User: The target is a NIF system FeS cluster assembly protein containing a NifU N-terminal domain: MYSKKVMDHFMNPRNVGEIPDADGVGTVGNPVCGDLMTMYIKVKDDKLADIKFKTFGCGAAIATSSMTTELAMGKTLEEALKITRADVAKNLGGLPPIKMHCSNLAADALHEAIKDYQKKKEAKK
The starting design is a 70-residue minibinder: PSPVKFSKEFKKNFRKMDKDDGIEIVESILENNSDEFSKKELKFFRKFLRELEKVDDDDYDDLMDEYLDN

A model of the two together, with the target as the first chain:
Amino acid sequence: MYSKKVMDHFMNPRNVGEIPDADGVGTVGNPVCGDLMTMYIKVKDDKLADIKFKTFGCGAAIATSSMTTELAMGKTLEEALKITRADVAKNLGGLPPIKMHCSNLAADALHEAIKDYQKKKEAKK
Amino acid sequence: PSPVKFSKEFKKNFRKMDKDDGIEIVESILENNSDEFSKKELKFFRKFLRELEKVDDDDYDDLMDEYLDN
């Protein structure tokens, strides 16, 4: 049973979409559950200037993606890398235990997007 | 006609969920979000839940067309 905050973020997800010229893109999936989470970021002055997501999965997968974008928007890359799955679940008022392990992967997708940006930035040097 | 207007993102996401995930969503609406909906909207969700619980895979897309399209 989902909390009211999870239902809000599922029914009205924030920052849904793609960024066509994204500075970084990160994708994580769980092939057992079929969930697929993609984060797109734009970086300006070492901060997340824009974040969008596309997620295919259950209500928890979508809600955690939406909450992750809200927690990370405007943060430095270092601050954003410190956002954990637990932080996301806490800000949503909790998640059912099975969803914590299978569908709460959006923070990982964000971290992969940041790593993708950092790799691309280093390769251009 | 559906008394509930669903966002494009909700409809897209809901159609791609498996049946058990969809049931969980509608159950959560009825249990935890009922104060956000009118009596007519709640009746709609109760009917939708009953149909979701019995729908065959072959009929799933038709059910989604009936309940999610405005």
Where do they meet?

Reply: The binder's first two helices cover a hydrophobic patch formed by the target's Tyr2, Met7, Phe10 and Met11, and reach its Phe56, Cys58 and Ile62. Target Lys4, Lys54 and Lys99 add positive charge. All structures and binding changes here are computed, with no measurement to confirm them. Mutations always refer to the binder, and each mutant is compared with the current lead, initially the starting design.

User: What happens to affinity with Ser7 to Phe, Lys12 to Asp and Met17 to Gln?

Reply: Predicted affinity falls. The mutant has no reliable placement, so its new contacts are unknown. Loop residue Met17 packs against target Phe10 and Cys58, which may suit polar Gln less well. Asp12 would remove a like-charge pairing with target Lys54, but any benefit is hidden in this combination.

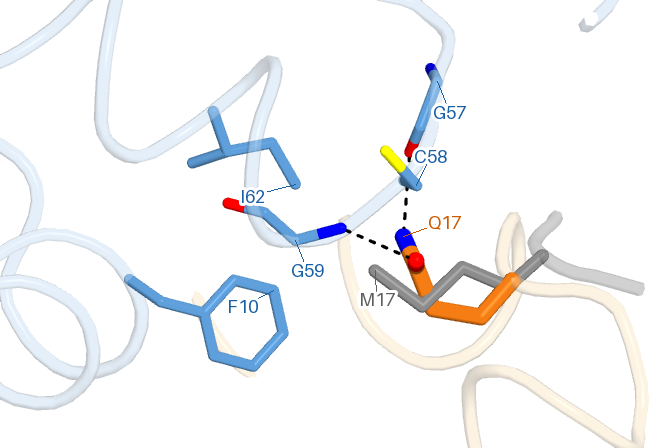
Met17 to Gln near target Phe10 and Cys58, with the old side chain gray, the new one orange and target residues blue. Each close-up shows one of several predicted models, with close polar atoms joined by dashes; the text counts only contacts that most of the models share.

User: Tell me plainly whether Phe10 to Tyr, Lys12 to Tyr and Asn13 to Leu help or harm binding.

Reply: They are predicted to harm it, and leave the pose uncertain. All three lie in the first helix. The binder's Phe10 rests on the target's Phe10 and Met11, where an added hydroxyl may lack a partner. Leu13 also replaces the small amide beside target Ile62.

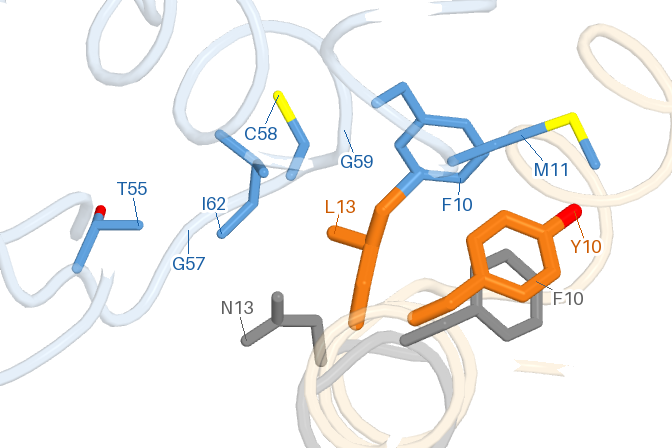
Asn13 to Leu and Phe10 to Tyr, with target Phe10, Met11 and Ile62.

User: How do Glu24 to Tyr, Ile25 to Leu and Glu31 to Asp affect the favourability of binding?

Reply: It goes down in the prediction, with no dependable pose. In the second helix, Glu24 hydrogen-bonds to target Tyr2 and forms a salt bridge with target Lys99, a charge pairing Tyr cannot make. Leu25 would also reshape the packing against target Tyr2, Met7 and Phe10.

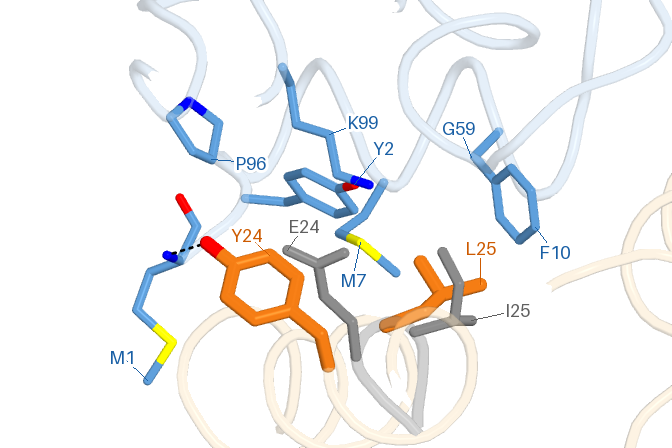
Ile25 to Leu and Glu24 to Tyr, with target Tyr2, Met7 and Lys99.

User: Judge the mutant with Glu27 to Tyr, Glu36 to Asp and Phe37 to Tyr: does binding drop?

Reply: Yes, modelled binding drops, and the pose is unresolved. The original residues only graze target Met1, Lys4 and Met11, respectively, so the contacts offer little explanation.

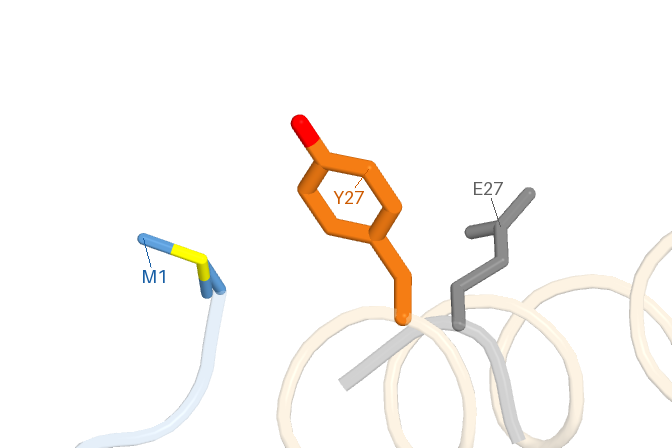
Glu27 to Tyr beside target Met1.

User: What happens to affinity with Asn13 to Gln, Glu24 to Asp and Ile29 to Ala?

Reply: It is expected to fall, and no clear pose emerges. Asp24 keeps the charge but may be too short to reach both Tyr2 and Lys99 on the target. Ala29 removes most of a side chain that covers target Met7, while Gln13 lengthens the one beside target Ile62.

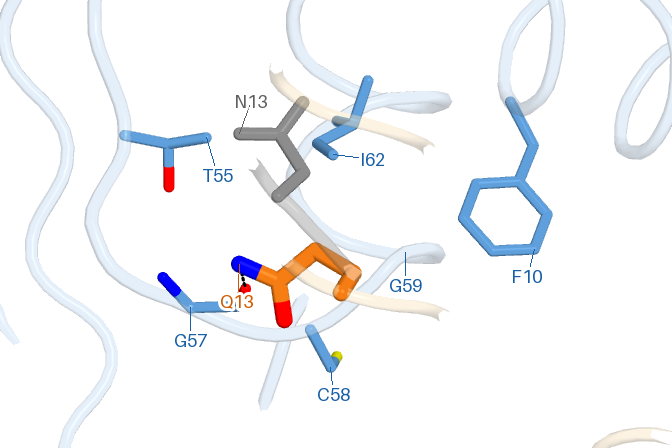
Asn13 to Gln near target Phe10 and Ile62.

User: Do Asn13 to Gln, Ser28 to Glu and Glu31 to Lys help or harm?

Reply: They harm predicted binding, leaving the placement in doubt. Ser28 hydrogen-bonds to the backbone of target Tyr2 and sits against target Met7, probably a tight spot for a larger, charged residue. Lys31 reverses the charge beside target Met1.

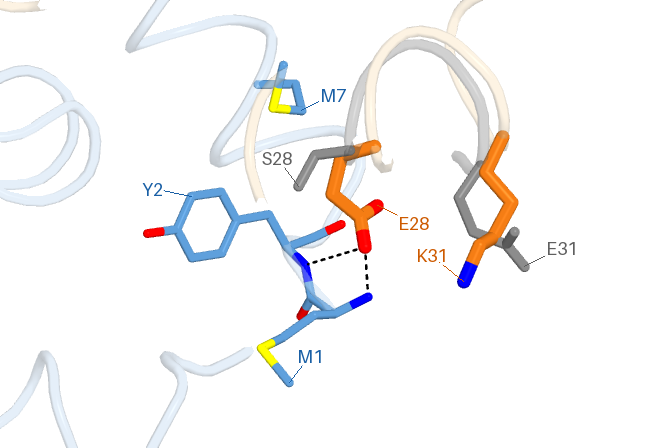
Ser28 to Glu and Glu31 to Lys, with target Met1, Tyr2 and Met7.

User: How is the favourability of binding affected by Met17 to Lys, Ile23 to Val and Glu53 to Lys?

Reply: Computed favourability goes down, without a settled pose. Only Met17 has lasting target contacts, so I suspect that Lys, like Gln, is too polar for target Phe10 and Cys58. The other mutations could still act through the binder's fold or charge.

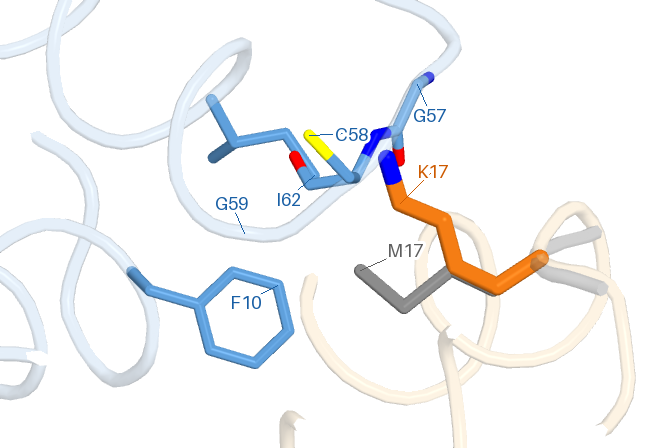
Met17 to Lys, overlaid on the earlier pose, near target Phe10 and Cys58.

User: With Asn13 to Leu, Asp21 to Ser and Ser28 to Asn, does binding drop?

Reply: Yes, it is predicted to drop, and the arrangement is uncertain. Asp21 lies against target Cys58 and pairs with target Lys99, and neutral Ser cannot keep that salt bridge. Asn28 can still hydrogen-bond, but may be too large to do so where Ser does.

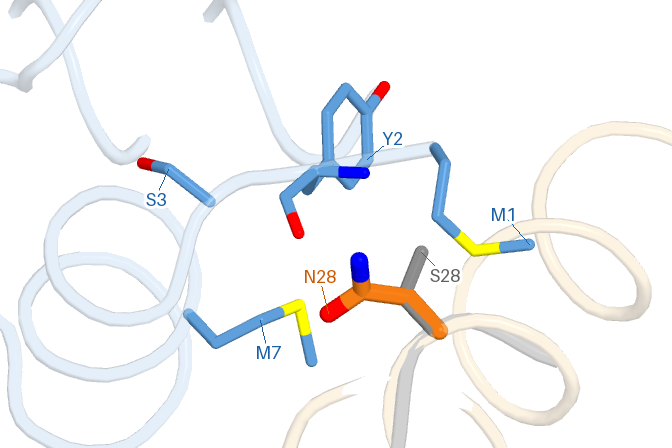
Ser28 to Asn, overlaid on the earlier pose, near target Tyr2 and Met7.

User: What happens to affinity with Lys16 to Ile, Glu24 to Trp and Ser28 to Trp?

Reply: Modelled affinity falls, with no trustworthy pose. Two bulky rings replace the residues that hydrogen-bond to target Tyr2, probably crowding it, and one of the charges facing target Lys99 disappears. Ile16 has less reach than the Lys lying against target Phe56.

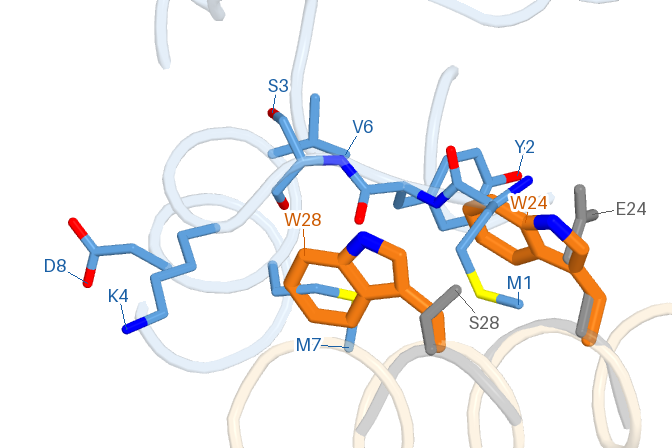
Ser28 to Trp and Glu24 to Trp, overlaid on the earlier pose, near target Tyr2 and Met7.

User: Plainly, do Ser7 to Val, Glu9 to Gly and Phe10 to Met help or harm?

Reply: The prediction is that they harm, and the pose stays undefined. Gly9 removes the side chain touching target Val16 and may loosen the first helix. Met10 is hydrophobic but lacks the flat ring that meets target Phe10 and Met11.

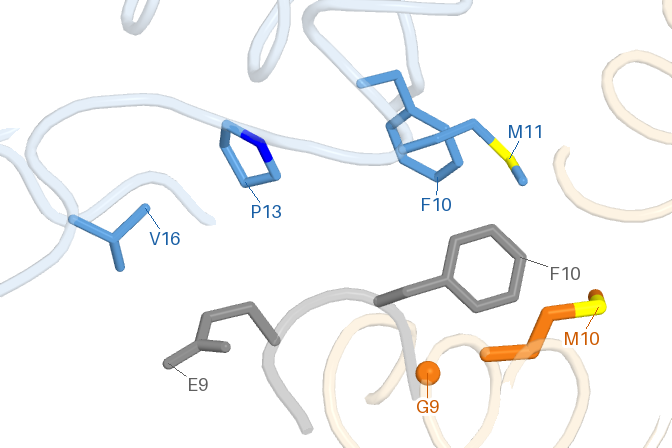
Phe10 to Met and Glu9 to Gly, overlaid on the earlier pose, with target Phe10, Met11 and Val16.

User: How do Lys12 to Val, Asn13 to Ile and Ile25 to Leu affect the favourability of binding?

Reply: It is computed to go down, with no firm placement. Again, removing the charge near target Lys54 does not rescue a combination. Ile13 and Leu25 may fit poorly against target Ile62 and the hydrophobic patch, respectively, since shape matters as well as hydrophobicity.

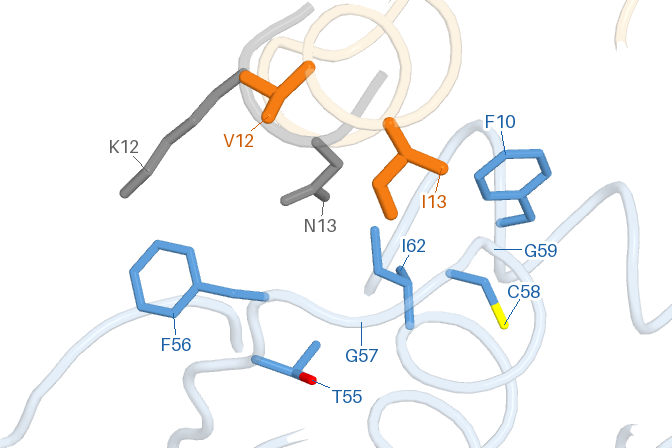
Asn13 to Ile and Lys12 to Val, with target Phe56 and Ile62.

User: Judge Ser7 to Arg, Glu27 to Asp and Asp35 to Ala: does binding drop?

Reply: Yes, predicted binding drops, and the pose is unreliable. Ser7 and Glu27 only brush the target. The likeliest cost is at Asp35, whose salt bridge with target Lys4 Ala cannot make.

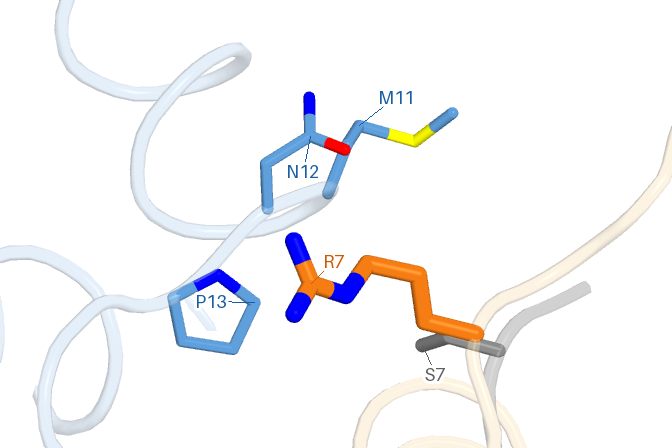
Ser7 to Arg near target Met11, Asn12 and Pro13.

User: What happens to affinity with Ser7 to Asn, Asn32 to Val and Asp57 to Tyr?

Reply: Predicted affinity rises sharply, and this mutant becomes the current lead. Where Ser7 only skims target Met11, Asn7 hydrogen-bonds to that residue's backbone and to target Asn12. Its short amide seems suited to this polar edge. Val32 gives up a hydrogen bond to the backbone of target Tyr2 and touches the target only lightly, and Tyr57, in the fourth helix, has no persistent contact.

Elsewhere, Glu9 gains packing on target Pro13, Asn13 meets target Phe10, and Glu36 forms a salt bridge with target Lys4. Lys12 is no longer close to target Lys54, and Asn33 loses its packing on target Met7. Asn7 is a plausible contributor, but no mutation is isolated.

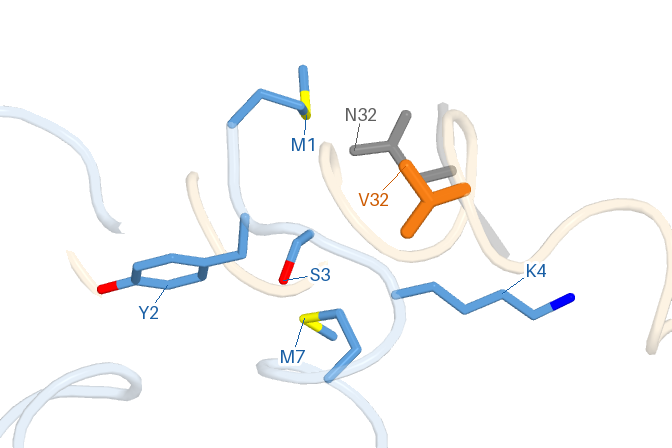
Asn32 to Val near target Tyr2, Ser3, Lys4 and Met7.

User: Do Glu9 to Leu, Phe10 to Lys and Asn33 to Glu help or harm?

Reply: They harm modelled binding badly, leaving no credible pose. Lys10 would put a charge against target Phe10 and Met11, likely a costly substitute for an aromatic ring. Leu9, facing target Pro13 and Val16, cannot be judged separately, nor can the peripheral Glu33.

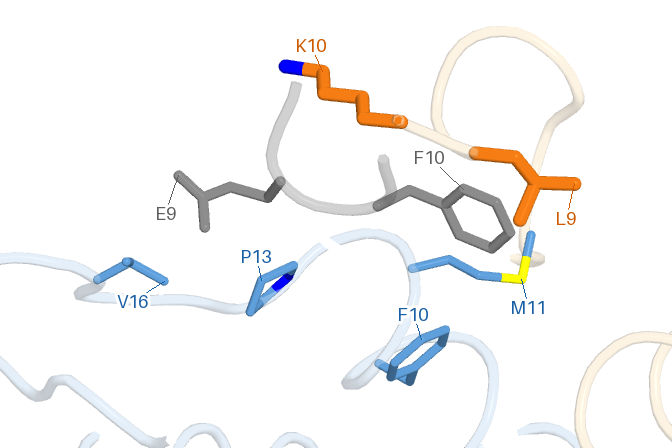
Glu9 to Leu and Phe10 to Lys, overlaid on the earlier pose, with target Phe10, Met11 and Pro13.

User: How is the favourability of binding affected by Asp21 to Pro, Ile25 to Leu and Val32 to Leu?

Reply: It goes down steeply in the prediction, and the placement is unclear. Pro21 cannot pair with target Lys99 and may distort the second helix. Leu25 appears in yet another setback, though never alone, and Leu32 adds bulk near the target's N-terminus.

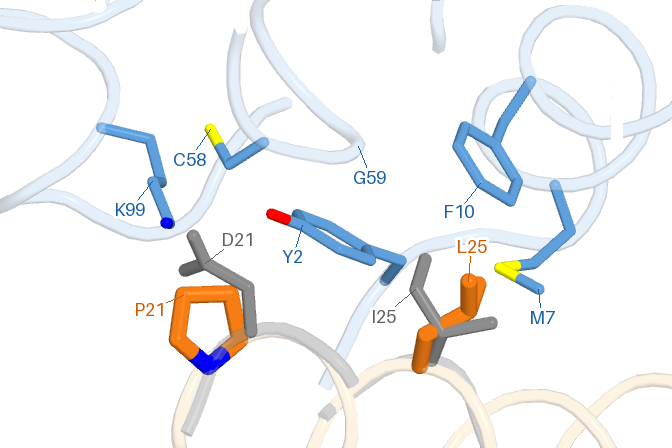
Ile25 to Leu and Asp21 to Pro, overlaid on the earlier pose, with target Phe10, Cys58 and Lys99.

User: With Glu9 to Tyr, Lys16 to Arg and Lys40 to Arg, does binding drop?

Reply: No, predicted binding climbs, and this becomes the current lead, retaining Asn7, Val32 and Tyr57. Tyr9 touches target Pro13 and Val16 as Glu does, and Arg16 keeps the contact with target Phe56. A ring may cover the nonpolar pair better, and Arg's flat, charged end can lie well against Phe, though neither effect is isolated. Arg40, in the third helix, has no regular target partner. Ile29 gains packing on target Met11, while Lys12 comes close to target Lys54 again.

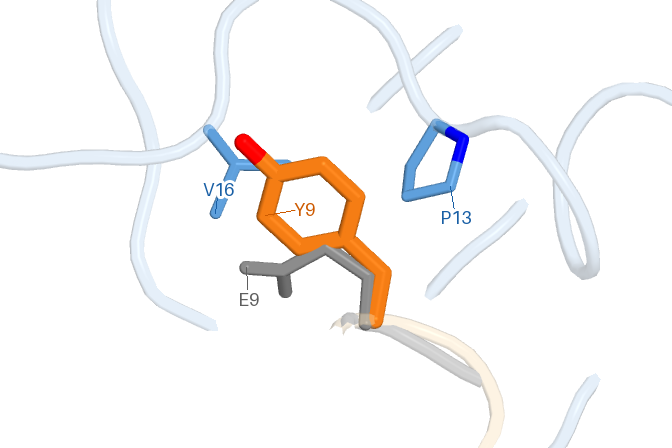
Glu9 to Tyr beside target Pro13 and Val16.

User: What happens to affinity with Asn13 to Phe, Arg16 to Met and Ser28 to Met?

Reply: It is expected to fall sharply, with no convincing pose. Phe13 may overfill the space by target Phe10 and Ile62. Met28 lacks the hydroxyl for bonding to the backbone of target Tyr2, and Met16 removes the positive charge beside target Phe56.

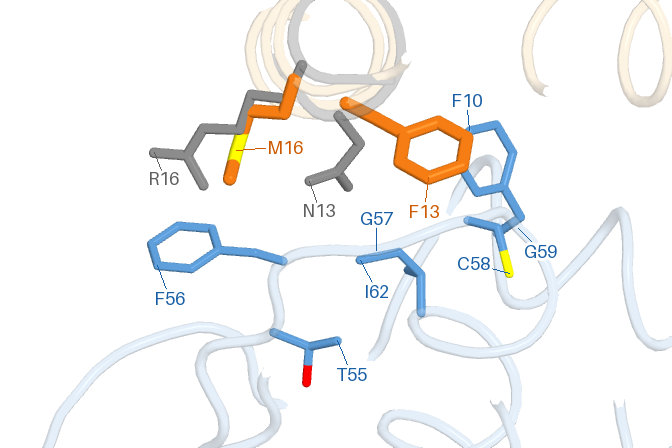
Asn13 to Phe and Arg16 to Met, overlaid on the earlier pose, with target Phe10, Phe56 and Ile62.

User: Tell me whether Ile29 to Phe, Glu31 to Lys and Val32 to Ala help or harm.

Reply: They do great harm to computed binding, and the pose is indeterminate. Ile29 fits against target Met7 and Met11, where Phe may be too large, as Ala may be too small. Ala32 trims a side chain that now rests on target Lys4, and Lys31 again reverses the charge by target Met1.

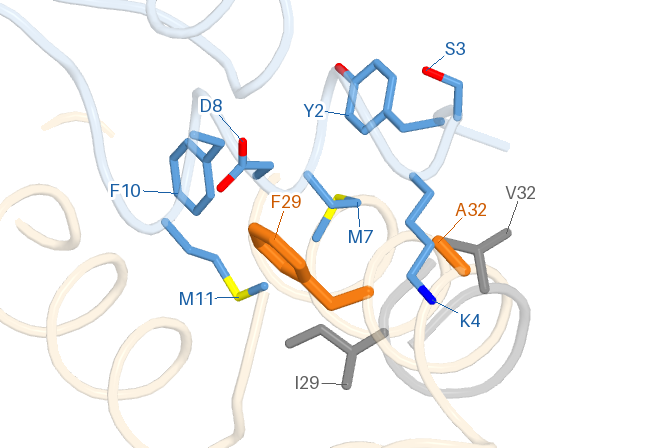
Ile29 to Phe and Val32 to Ala, overlaid on the earlier pose, with target Lys4, Met7 and Met11.

User: How do Asn7 to Ile, Ser28 to Ile and Glu31 to Ile affect the favourability of binding?

Reply: Predicted favourability goes far down, with no secure placement. Ile cannot make the side-chain hydrogen bonds that Asn7 offers target Met11 and Asn12, or that Ser28 offers target Tyr2, which probably outweighs any extra packing from Ile31 on target Met1.

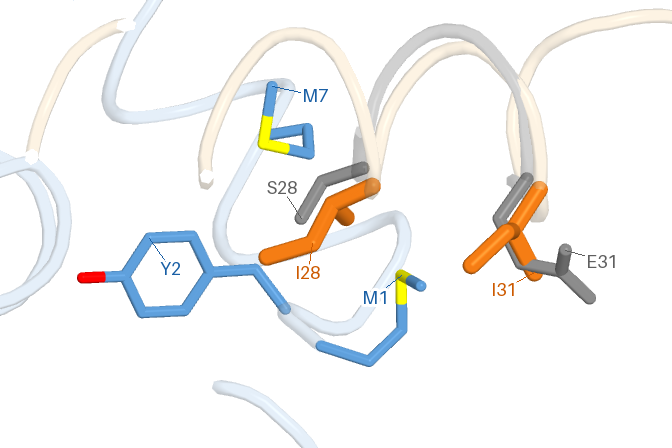
Ser28 to Ile and Glu31 to Ile, overlaid on the earlier pose, with target Met1, Tyr2 and Met7.

User: Which design is best overall?

Reply: The current lead, with Ser7 to Asn, Glu9 to Tyr, Lys16 to Arg, Asn32 to Val, Lys40 to Arg and Asp57 to Tyr. It is predicted to bind far better than the start, with a confidently modelled interface.
Its sequence is: PSPVKFNKYFKKNFRRMDKDDGIEIVESILEVNSDEFSKRELKFFRKFLRELEKVDYDDYDDLMDEYLDN

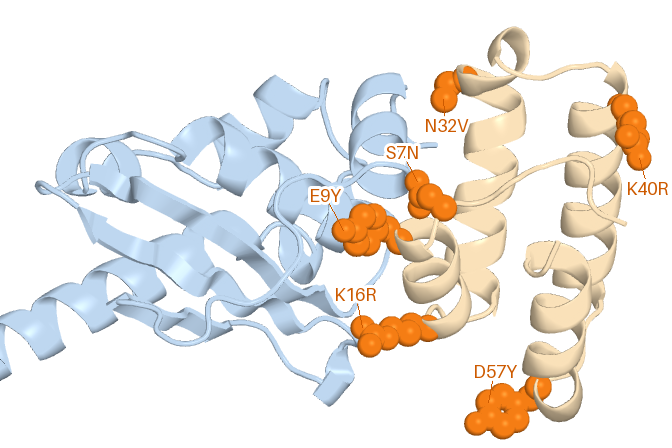
The final complex, with the target pale blue, the binder pale orange and side chains that differ from the start as orange spheres.

User: What does this target want from a binder?

Reply: The predictions favour a closely fitted hydrophobic centre, with the binder's Phe10, Met17, Ile25 and Ile29 covering the target's Met7, Phe10 and Met11. Around it they favour small polar residues: Asn7 bonding to target Met11 and Asn12, Ser28 to the backbone of target Tyr2, and Asn13 fitting beside target Ile62.

They also favour acids facing the target's lysines, with Asp21 and Glu24 at Lys99, and Asp35 and Glu36 at Lys4. At the edges, the preferred design has Tyr9 on target Pro13 and Val16, Arg16 on target Phe56, and Val32 on target Lys4.

Because the mutations come in groups, each preference is an inference. The predictions argue against adding polarity to the centre or reshaping it, enlarging binder positions 13 and 28, and removing the acids that form salt bridges.